Minibinder design against an FHA domain-containing protein from Hyphomicrobiales

The site on this FHA domain-containing protein posed a problem of mixed chemistry. Its strands and loops set hydrophobic side chains among acidic, basic and neutral polar ones, so a binder had to cover nonpolar surface without stranding the charges beside it. All structures and outcomes here were computed, and no affinity measurement supports them.

Target sequence: MSRFNDPEEDRTRVVGTRPGEEEALRLEGDLDTVETQLVMRRSNNPMARLVVIDGHGLGNAKPIYPGTNSIGRDRKNRVALDFGDDTISRIDHAIIVCDDRSLNFRIYDGGKLNPIHVNSVLVTGERELSIGDVIELGSTLLRLEAV

Starting binder, 67 residues: QASLSPGEARRRRRLYRRMRIILRIILRILKMYIQSVEDEEEKEMLQELYKIVVIIYEEVLRAEAAQ

Structure prediction before any mutation:
């Protein structure tokens, strides 16, 4: 976070403002602005969410964004399951990749000590995911749900 | 519908807790069974059943917490 010179907190180097929606910077060029954060906002539009349905953290939901979503108990993961399940690996216990063009999700086993399962079936390497699938990581069960 | 007395609520919560424990055992057994199934069509059907049982388990968890 180049916080010191940046935005939000921010600096303003950019002044735009474009009221409109922003990726703009994009295309229309005018919306440059403010929207530095906007560029982040576009990348922060979730495509789904993981809801903890059993285990530590029950009821919590984490967003899944386009691109790569690392999952582990450490806060460095984009999806941090830091609710107390020590059988989840710190980093990259699983990785969900989703592509906003094809609207497909895939989950990858992170190669860690404890395996992952989808709908009770062991994942060896990778597999496709669908909304409604139940994912097991350590002692935690999650469901992939629509936003 | 009518609210339960405190003693009735505690008894109901203990019942839901027992149901939850039983359902967790069922899920574990179902998981083990599904892994042994070779027929892909049957395995897919059983995976859908697993998802349904998980929904039921989740409802019991919620009912337990609400007591």
């Amino acid at each position: 976070m180049s916080r010191f010179n940046d935005p939000e907190e921010d600096r303003t180097r950019v002044v735009g403002t474009r009221p409109g929606e922003e990726e703009a910077l994009r295309l229309e060029g005018d919306l440059d602005t403010v929207e530095t954060q906007l560029v982040m906002r576009r990348s922060n539009n979730p495509m789904a969410r993981l809801v903890v349905i059993d285990g530590h953290g029950l009821g919590n939901a984490k967003p899944i964004y386009p691109g790569t979503n690392s999952i582990g108990r450490d806060r460095k993961n984009r999806v941090a399951l830091d609710f107390g399940d020590d059988t989840i690996s710190r980093i990259d216990h699983a990785i969900i990749v989703c592509d906003d063009r094809s609207l497909n999700f895939r989950i990858y086993d992170g190669g860690k000590l404890n395996p992952i399962h989808v709908n009770s079936v062991l994942v060896t390497g990778e597999r496709e995911l669908s909304i409604g699938d139940v994912i097991e990581l350590g002692s935690t069960l999650l469901r992939l749900e629509a936003v | 519908q009518a609210s339960l007395s405190p003693g009735e609520a505690r008894r109901r919560r203990r019942l839901y807790r027992r149901m939850r424990i039983i359902l967790r055992i069922i899920l574990r057994i179902l998981k083990m069974y599904i892994q042994s199934v070779e027929d892909e069509e049957e395995k897919e059907m059983l995976q859908e059943l697993y998802k349904i049982v998980v929904i039921i388990y989740e409802e019991v968890l919620r009912a337990e917490a609400a007591q």

The binder met the site with two helices, the first including positions 15 to 35 and the second positions 43 to 61. Each mutant was made from, and compared with, the best design so far, called the working design. Replacements always refer to the binder.

1. Q47T replaced the binder's Gln47, which lay against target Asn119 and Val121. The modelled interaction got much weaker, and the starting design was kept. The mutant could not be placed reliably on the target. Threonine is shorter and less suited to a helix, which may have cost it the reach to this loop.

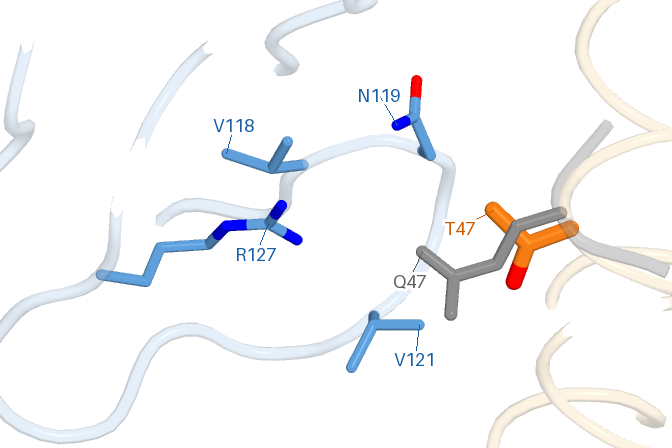
Q47T near target Asn119 and Val121, with the old side chain gray, the new one orange and target residues blue. Each close-up shows one of several predicted models, with close polar atoms joined by dashes; only those that persist from model to model count as bonds in the text.

2. K31N and I34F changed the first helix. Lys31 had rested on target His117 and Ser120 and formed a salt bridge with Glu136, while Ile34 had grazed Ser120 and Val121. The pair was computed to be strongly unfavorable and was dropped. No dependable binding geometry emerged, and either the lost charge or the added bulk could have been responsible.

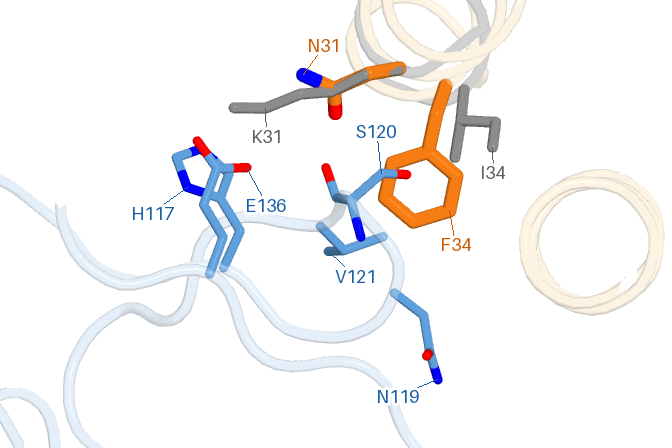
K31N and I34F overlaid on the earlier pose, near target His117, Ser120, Val121 and Glu136.

3. E58L exchanged a glutamate that contacted target Ile53 and paired with Arg143. The mutant scored below the working design and was set aside. Its placement was uncertain. Leucine might suit Ile53, but it cannot balance an arginine, so the charge probably mattered.

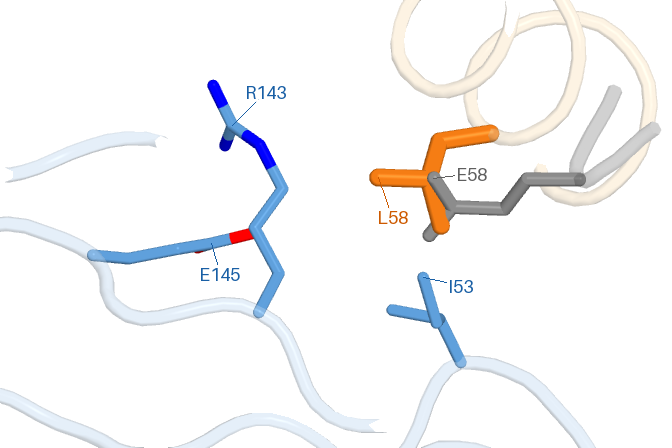
E58L beside target Ile53, Arg143 and Glu145.

4. Y50Q and L61M altered Tyr50, which covered target Asn119, Ser120 and Val134, and Leu61, which met target Leu58. The combination was predicted to be very damaging and was discarded. The model found no trustworthy arrangement. Losing the ring was the more drastic chemical change, though the two effects could not be separated.

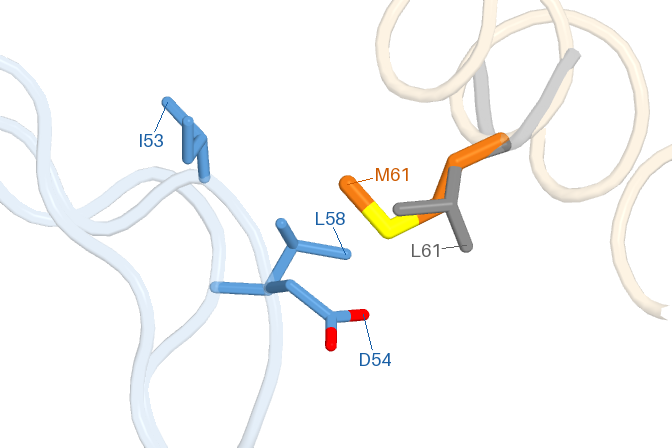
L61M overlaid on the earlier pose, near target Ile53, Asp54 and Leu58.

5. Y50R changed only that tyrosine over target Asn119, Ser120 and Val134. Predicted binding was far worse, so Tyr50 stayed. Again the complex was poorly defined. A flexible, charged side chain was probably a poor substitute for a broad ring spanning the loop and the neighboring valine.

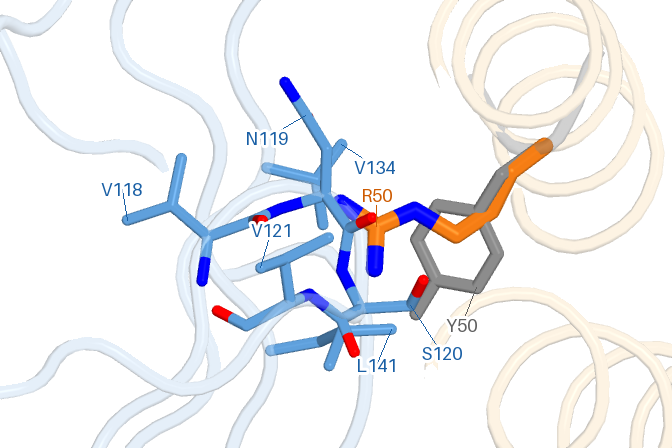
Y50R overlaid on the earlier pose, near target Asn119, Ser120 and Val134.

6. Y57L replaced a tyrosine that leaned on target Asp54 and hydrogen-bonded to it. The modelled interaction got stronger, and this mutant became the working design. Leu57 only brushed Asp54, but the binder's Val54 gained contact with target Ile53. The smaller side chain may have let the helix settle more favorably, outweighing the lost hydrogen bond.

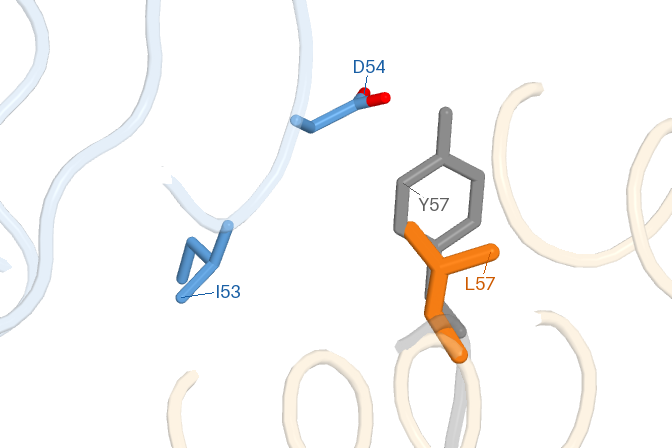
Y57L beside target Ile53 and Asp54.

7. R24N, K51R and I55D came together. Arg24 had formed a salt bridge with target Asp54, Lys51 had contacted Asn119 and paired with Asp133, and Ile55 had skimmed Arg143. The mutant scored far below the working design and was rejected. It had no reliable placement. Removing the charge facing Asp54 was a plausible cause, but was not isolated.

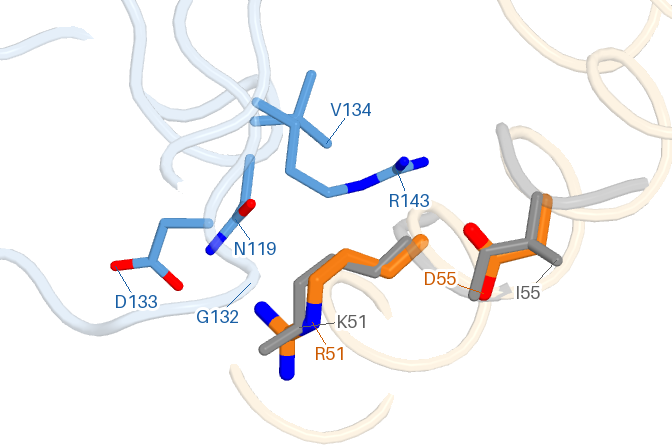
K51R and I55D overlaid on the earlier pose, near target Asn119, Asp133 and Arg143.

8. I34V and Q47D shortened two side chains facing one target loop. Ile34 had lightly touched Asn119, Ser120 and Val121, and Gln47 had lain against Asn119 and Val121. The result was computed to be highly unfavorable, and neither was kept. With the geometry unresolved, poorer coverage of the loop was only a possible explanation.

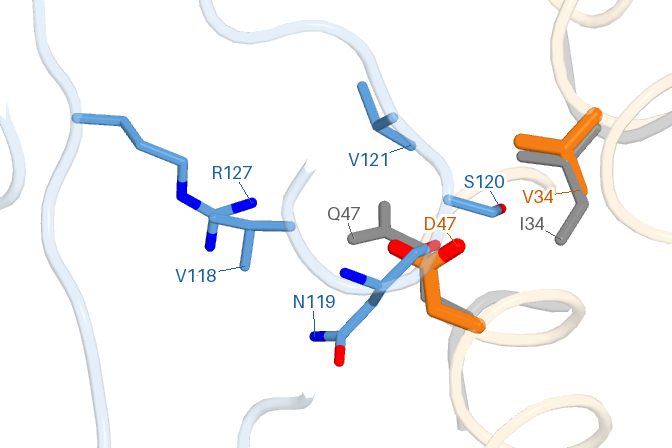
Q47D and I34V overlaid on the earlier pose, near target Asn119, Ser120 and Val121.

9. Q47D, Y50W and E58D all fell in the second helix. Gln47 had met target Asn119 and Val121, and Tyr50 had covered Asn119, Ser120 and Val134. Glu58 had contacted Ile53 and paired with Arg143, close to the like-charged Glu145. The modelled interaction got much weaker, and the working design stood. No credible complex was obtained. Two short aspartates could have compromised reach and helix stability, but no single replacement could be blamed.

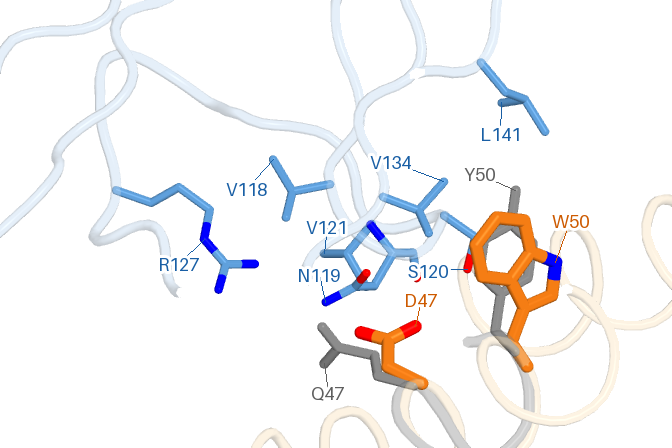
Y50W and Q47D overlaid on the earlier pose, near target Asn119, Ser120, Val121 and Val134.

10. R24K swapped one positive side chain for another at the salt bridge with target Asp54. It was predicted to be severely damaging, so arginine remained. Lys24 still made the bridge, and the contacts therefore did not explain the loss. Arginine's broader, multidentate head group may have held the aspartate more precisely.

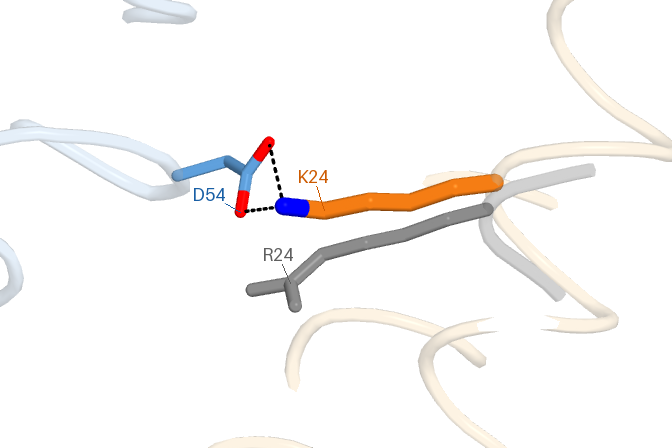
R24K beside target Asp54.

11. I34Y enlarged a residue in slight contact with target Asn119, Ser120 and Val121. The mutant was predicted to bind far worse and was not retained. Tyr34 pressed against Val121, so a firmer local contact did not help the whole complex. The ring may have crowded this edge of the interface.

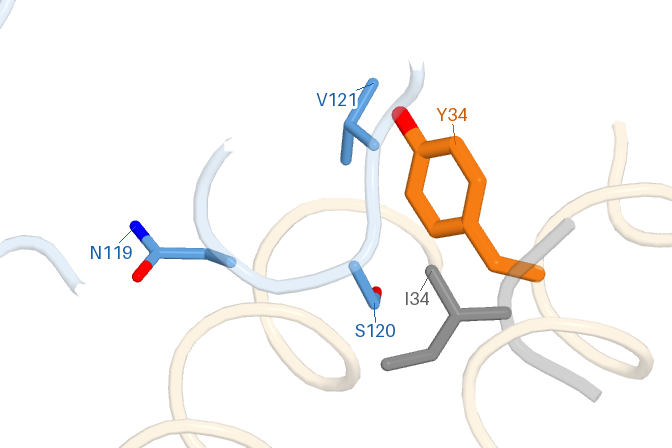
I34Y beside target Asn119, Ser120 and Val121.

12. M32G, Y50W and L61S were combined. Met32 had no persistent target contact, Tyr50 had covered target Asn119, Ser120 and Val134, and Leu61 had met Leu58. The set was computed to be favorable, and all three entered the working design. Gly32 also lacked target contact, Trp50 kept the tyrosine's partners, and Ser61 added a hydrogen bond to Asp54 while still touching Leu58.

Elsewhere, the binder's Arg20 gained a salt bridge with Asp54, and Arg24 reached target Leu141 and hydrogen-bonded to the Ser139 backbone. Binder Gln47 lost Asn119, Lys51 lost Asp133, and Val54 lost Ile53. The binder seemed to have shifted toward a richer polar network around Asp54, though no replacement could take sole credit. Tryptophan at position 50 was evidently acceptable in this setting, unlike the combination in mutant 9.

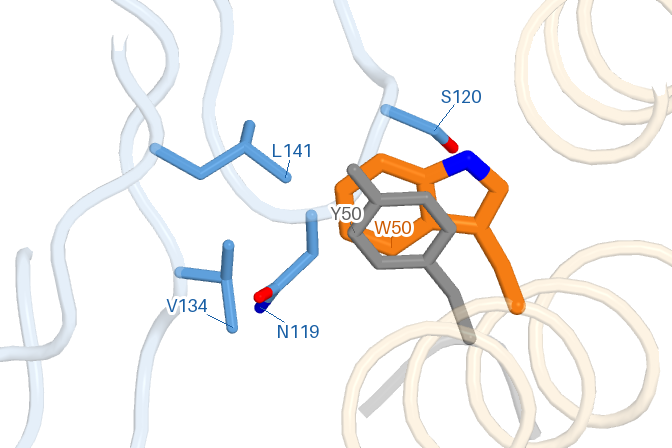
Y50W beside target Asn119, Ser120, Val134 and Leu141.

13. L15R and K51L changed Leu15, which had no lasting target contact, and Lys51, which now contacted only target Asn119. The pair was predicted to be advantageous and was carried forward. Leu51 touched both Asn119 and Val134, while Arg15 made no regular contact. With the Asp133 salt bridge already gone, a nonpolar side chain probably suited the spot better, although Arg15 may have contributed indirectly.

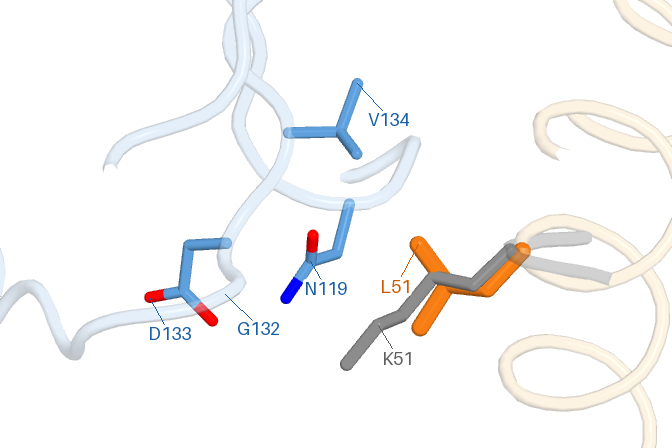
K51L beside target Asn119, Asp133 and Val134.

14. S3N, Q35N and I55D replaced loop residue Ser3 and helical Ile55, neither in regular target contact, and Gln35, which grazed target His117. The mutant scored about level with the working design, which was kept. Asn3 remained unengaged, Asn35 brushed Ser120, Val121 and Leu122, and Asp55 paired with Arg143. That salt bridge brought no evident net gain, perhaps because Glu58 already served the same arginine.

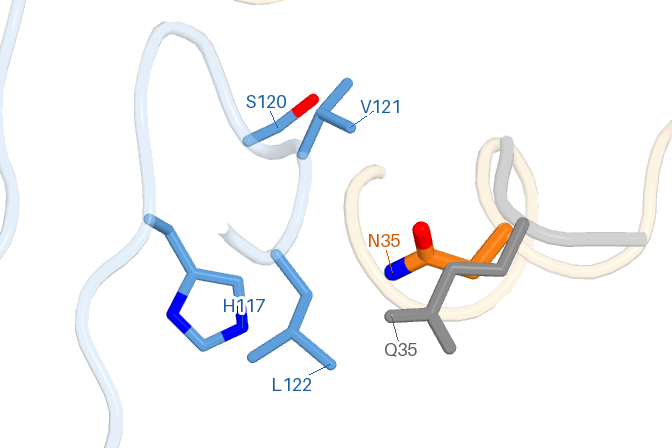
Q35N beside target His117, Ser120, Val121 and Leu122.

15. R24K was tried again, now that Arg24 engaged the target's Ser139 backbone and Leu141 as well as Asp54. Predicted binding was worse, and arginine was retained. Lys24 kept only the salt bridge. The binder's Arg20 and Ser61 lost their bonds to Asp54, and Val54 lost target Val134, although Gln35 gained a hydrogen bond to the Ser120 backbone. As in mutant 10, charge alone appeared insufficient.

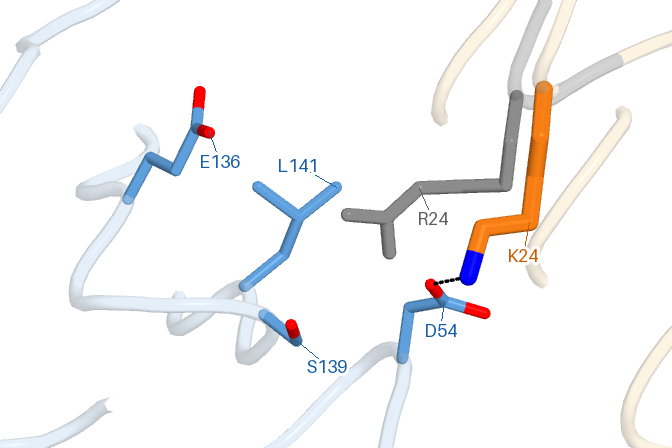
R24K among target Asp54, Glu136, Ser139 and Leu141.

16. L27K and L57I replaced Leu27, which skimmed target Leu141, and Leu57, which by now rested against Asp54. The modelled interaction got much weaker, and both were dropped. Lys27 lay against Leu141, and Ile57 only grazed Asp54. The binder's Gln35 bonded to the Ser120 backbone and Val54 reached Leu141, but Arg20 lost Asp54, and Arg24 lost Ser139 and Leu141. Either a charge against Leu141 or the differently branched isoleucine may have displaced the arginines.

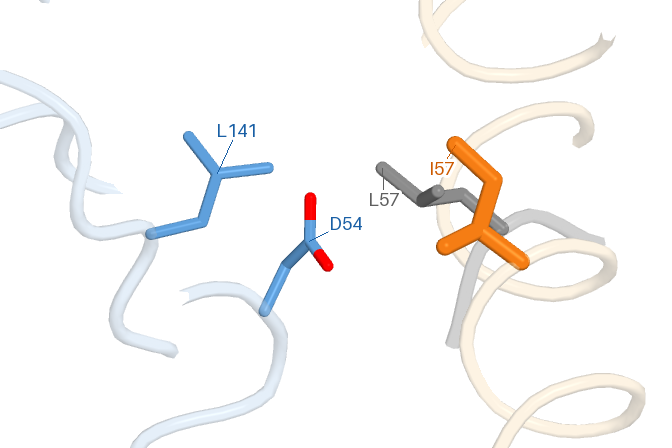
L57I near target Asp54 and Leu141.

The best design overall was mutant 13, carrying L15R, M32G, Y50W, K51L, Y57L and L61S. It was predicted to bind far better than the start, with a confidently modelled interface.

Final sequence: QASLSPGEARRRRRRYRRMRIILRIILRILKGYIQSVEDEEEKEMLQELWLIVVIILEEVSRAEAAQ

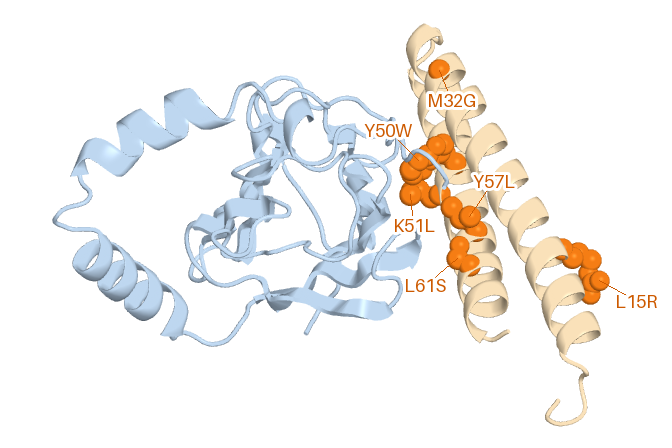
The final complex, with the target pale blue, the binder pale orange and side chains that differ from the start as orange spheres.

The predictions favored a binder that surrounded target Asp54 with Arg20, Arg24 and Ser61, with leucine preferred to tyrosine alongside at position 57. Position 24 called for arginine, which also reached Ser139 and Leu141. Binder Trp50, Leu51 and Val54 covered target Val134, with the aromatic ring extending over Asn119 and Ser120. Glu58 answered target Arg143 and touched Ile53, while Lys31 answered Glu136, though its role was never tested alone.

The predictions argued against lysine at 24, tyrosine at 34, threonine at 47, arginine at 50 and leucine at 58. Aspartate at 47 and lysine at 27 were also suspect, but appeared only in combinations. An extra salt bridge did not guarantee a better modelled interaction, so the favored approach was to preserve the Asp54 network together with the nonpolar cover over Val134.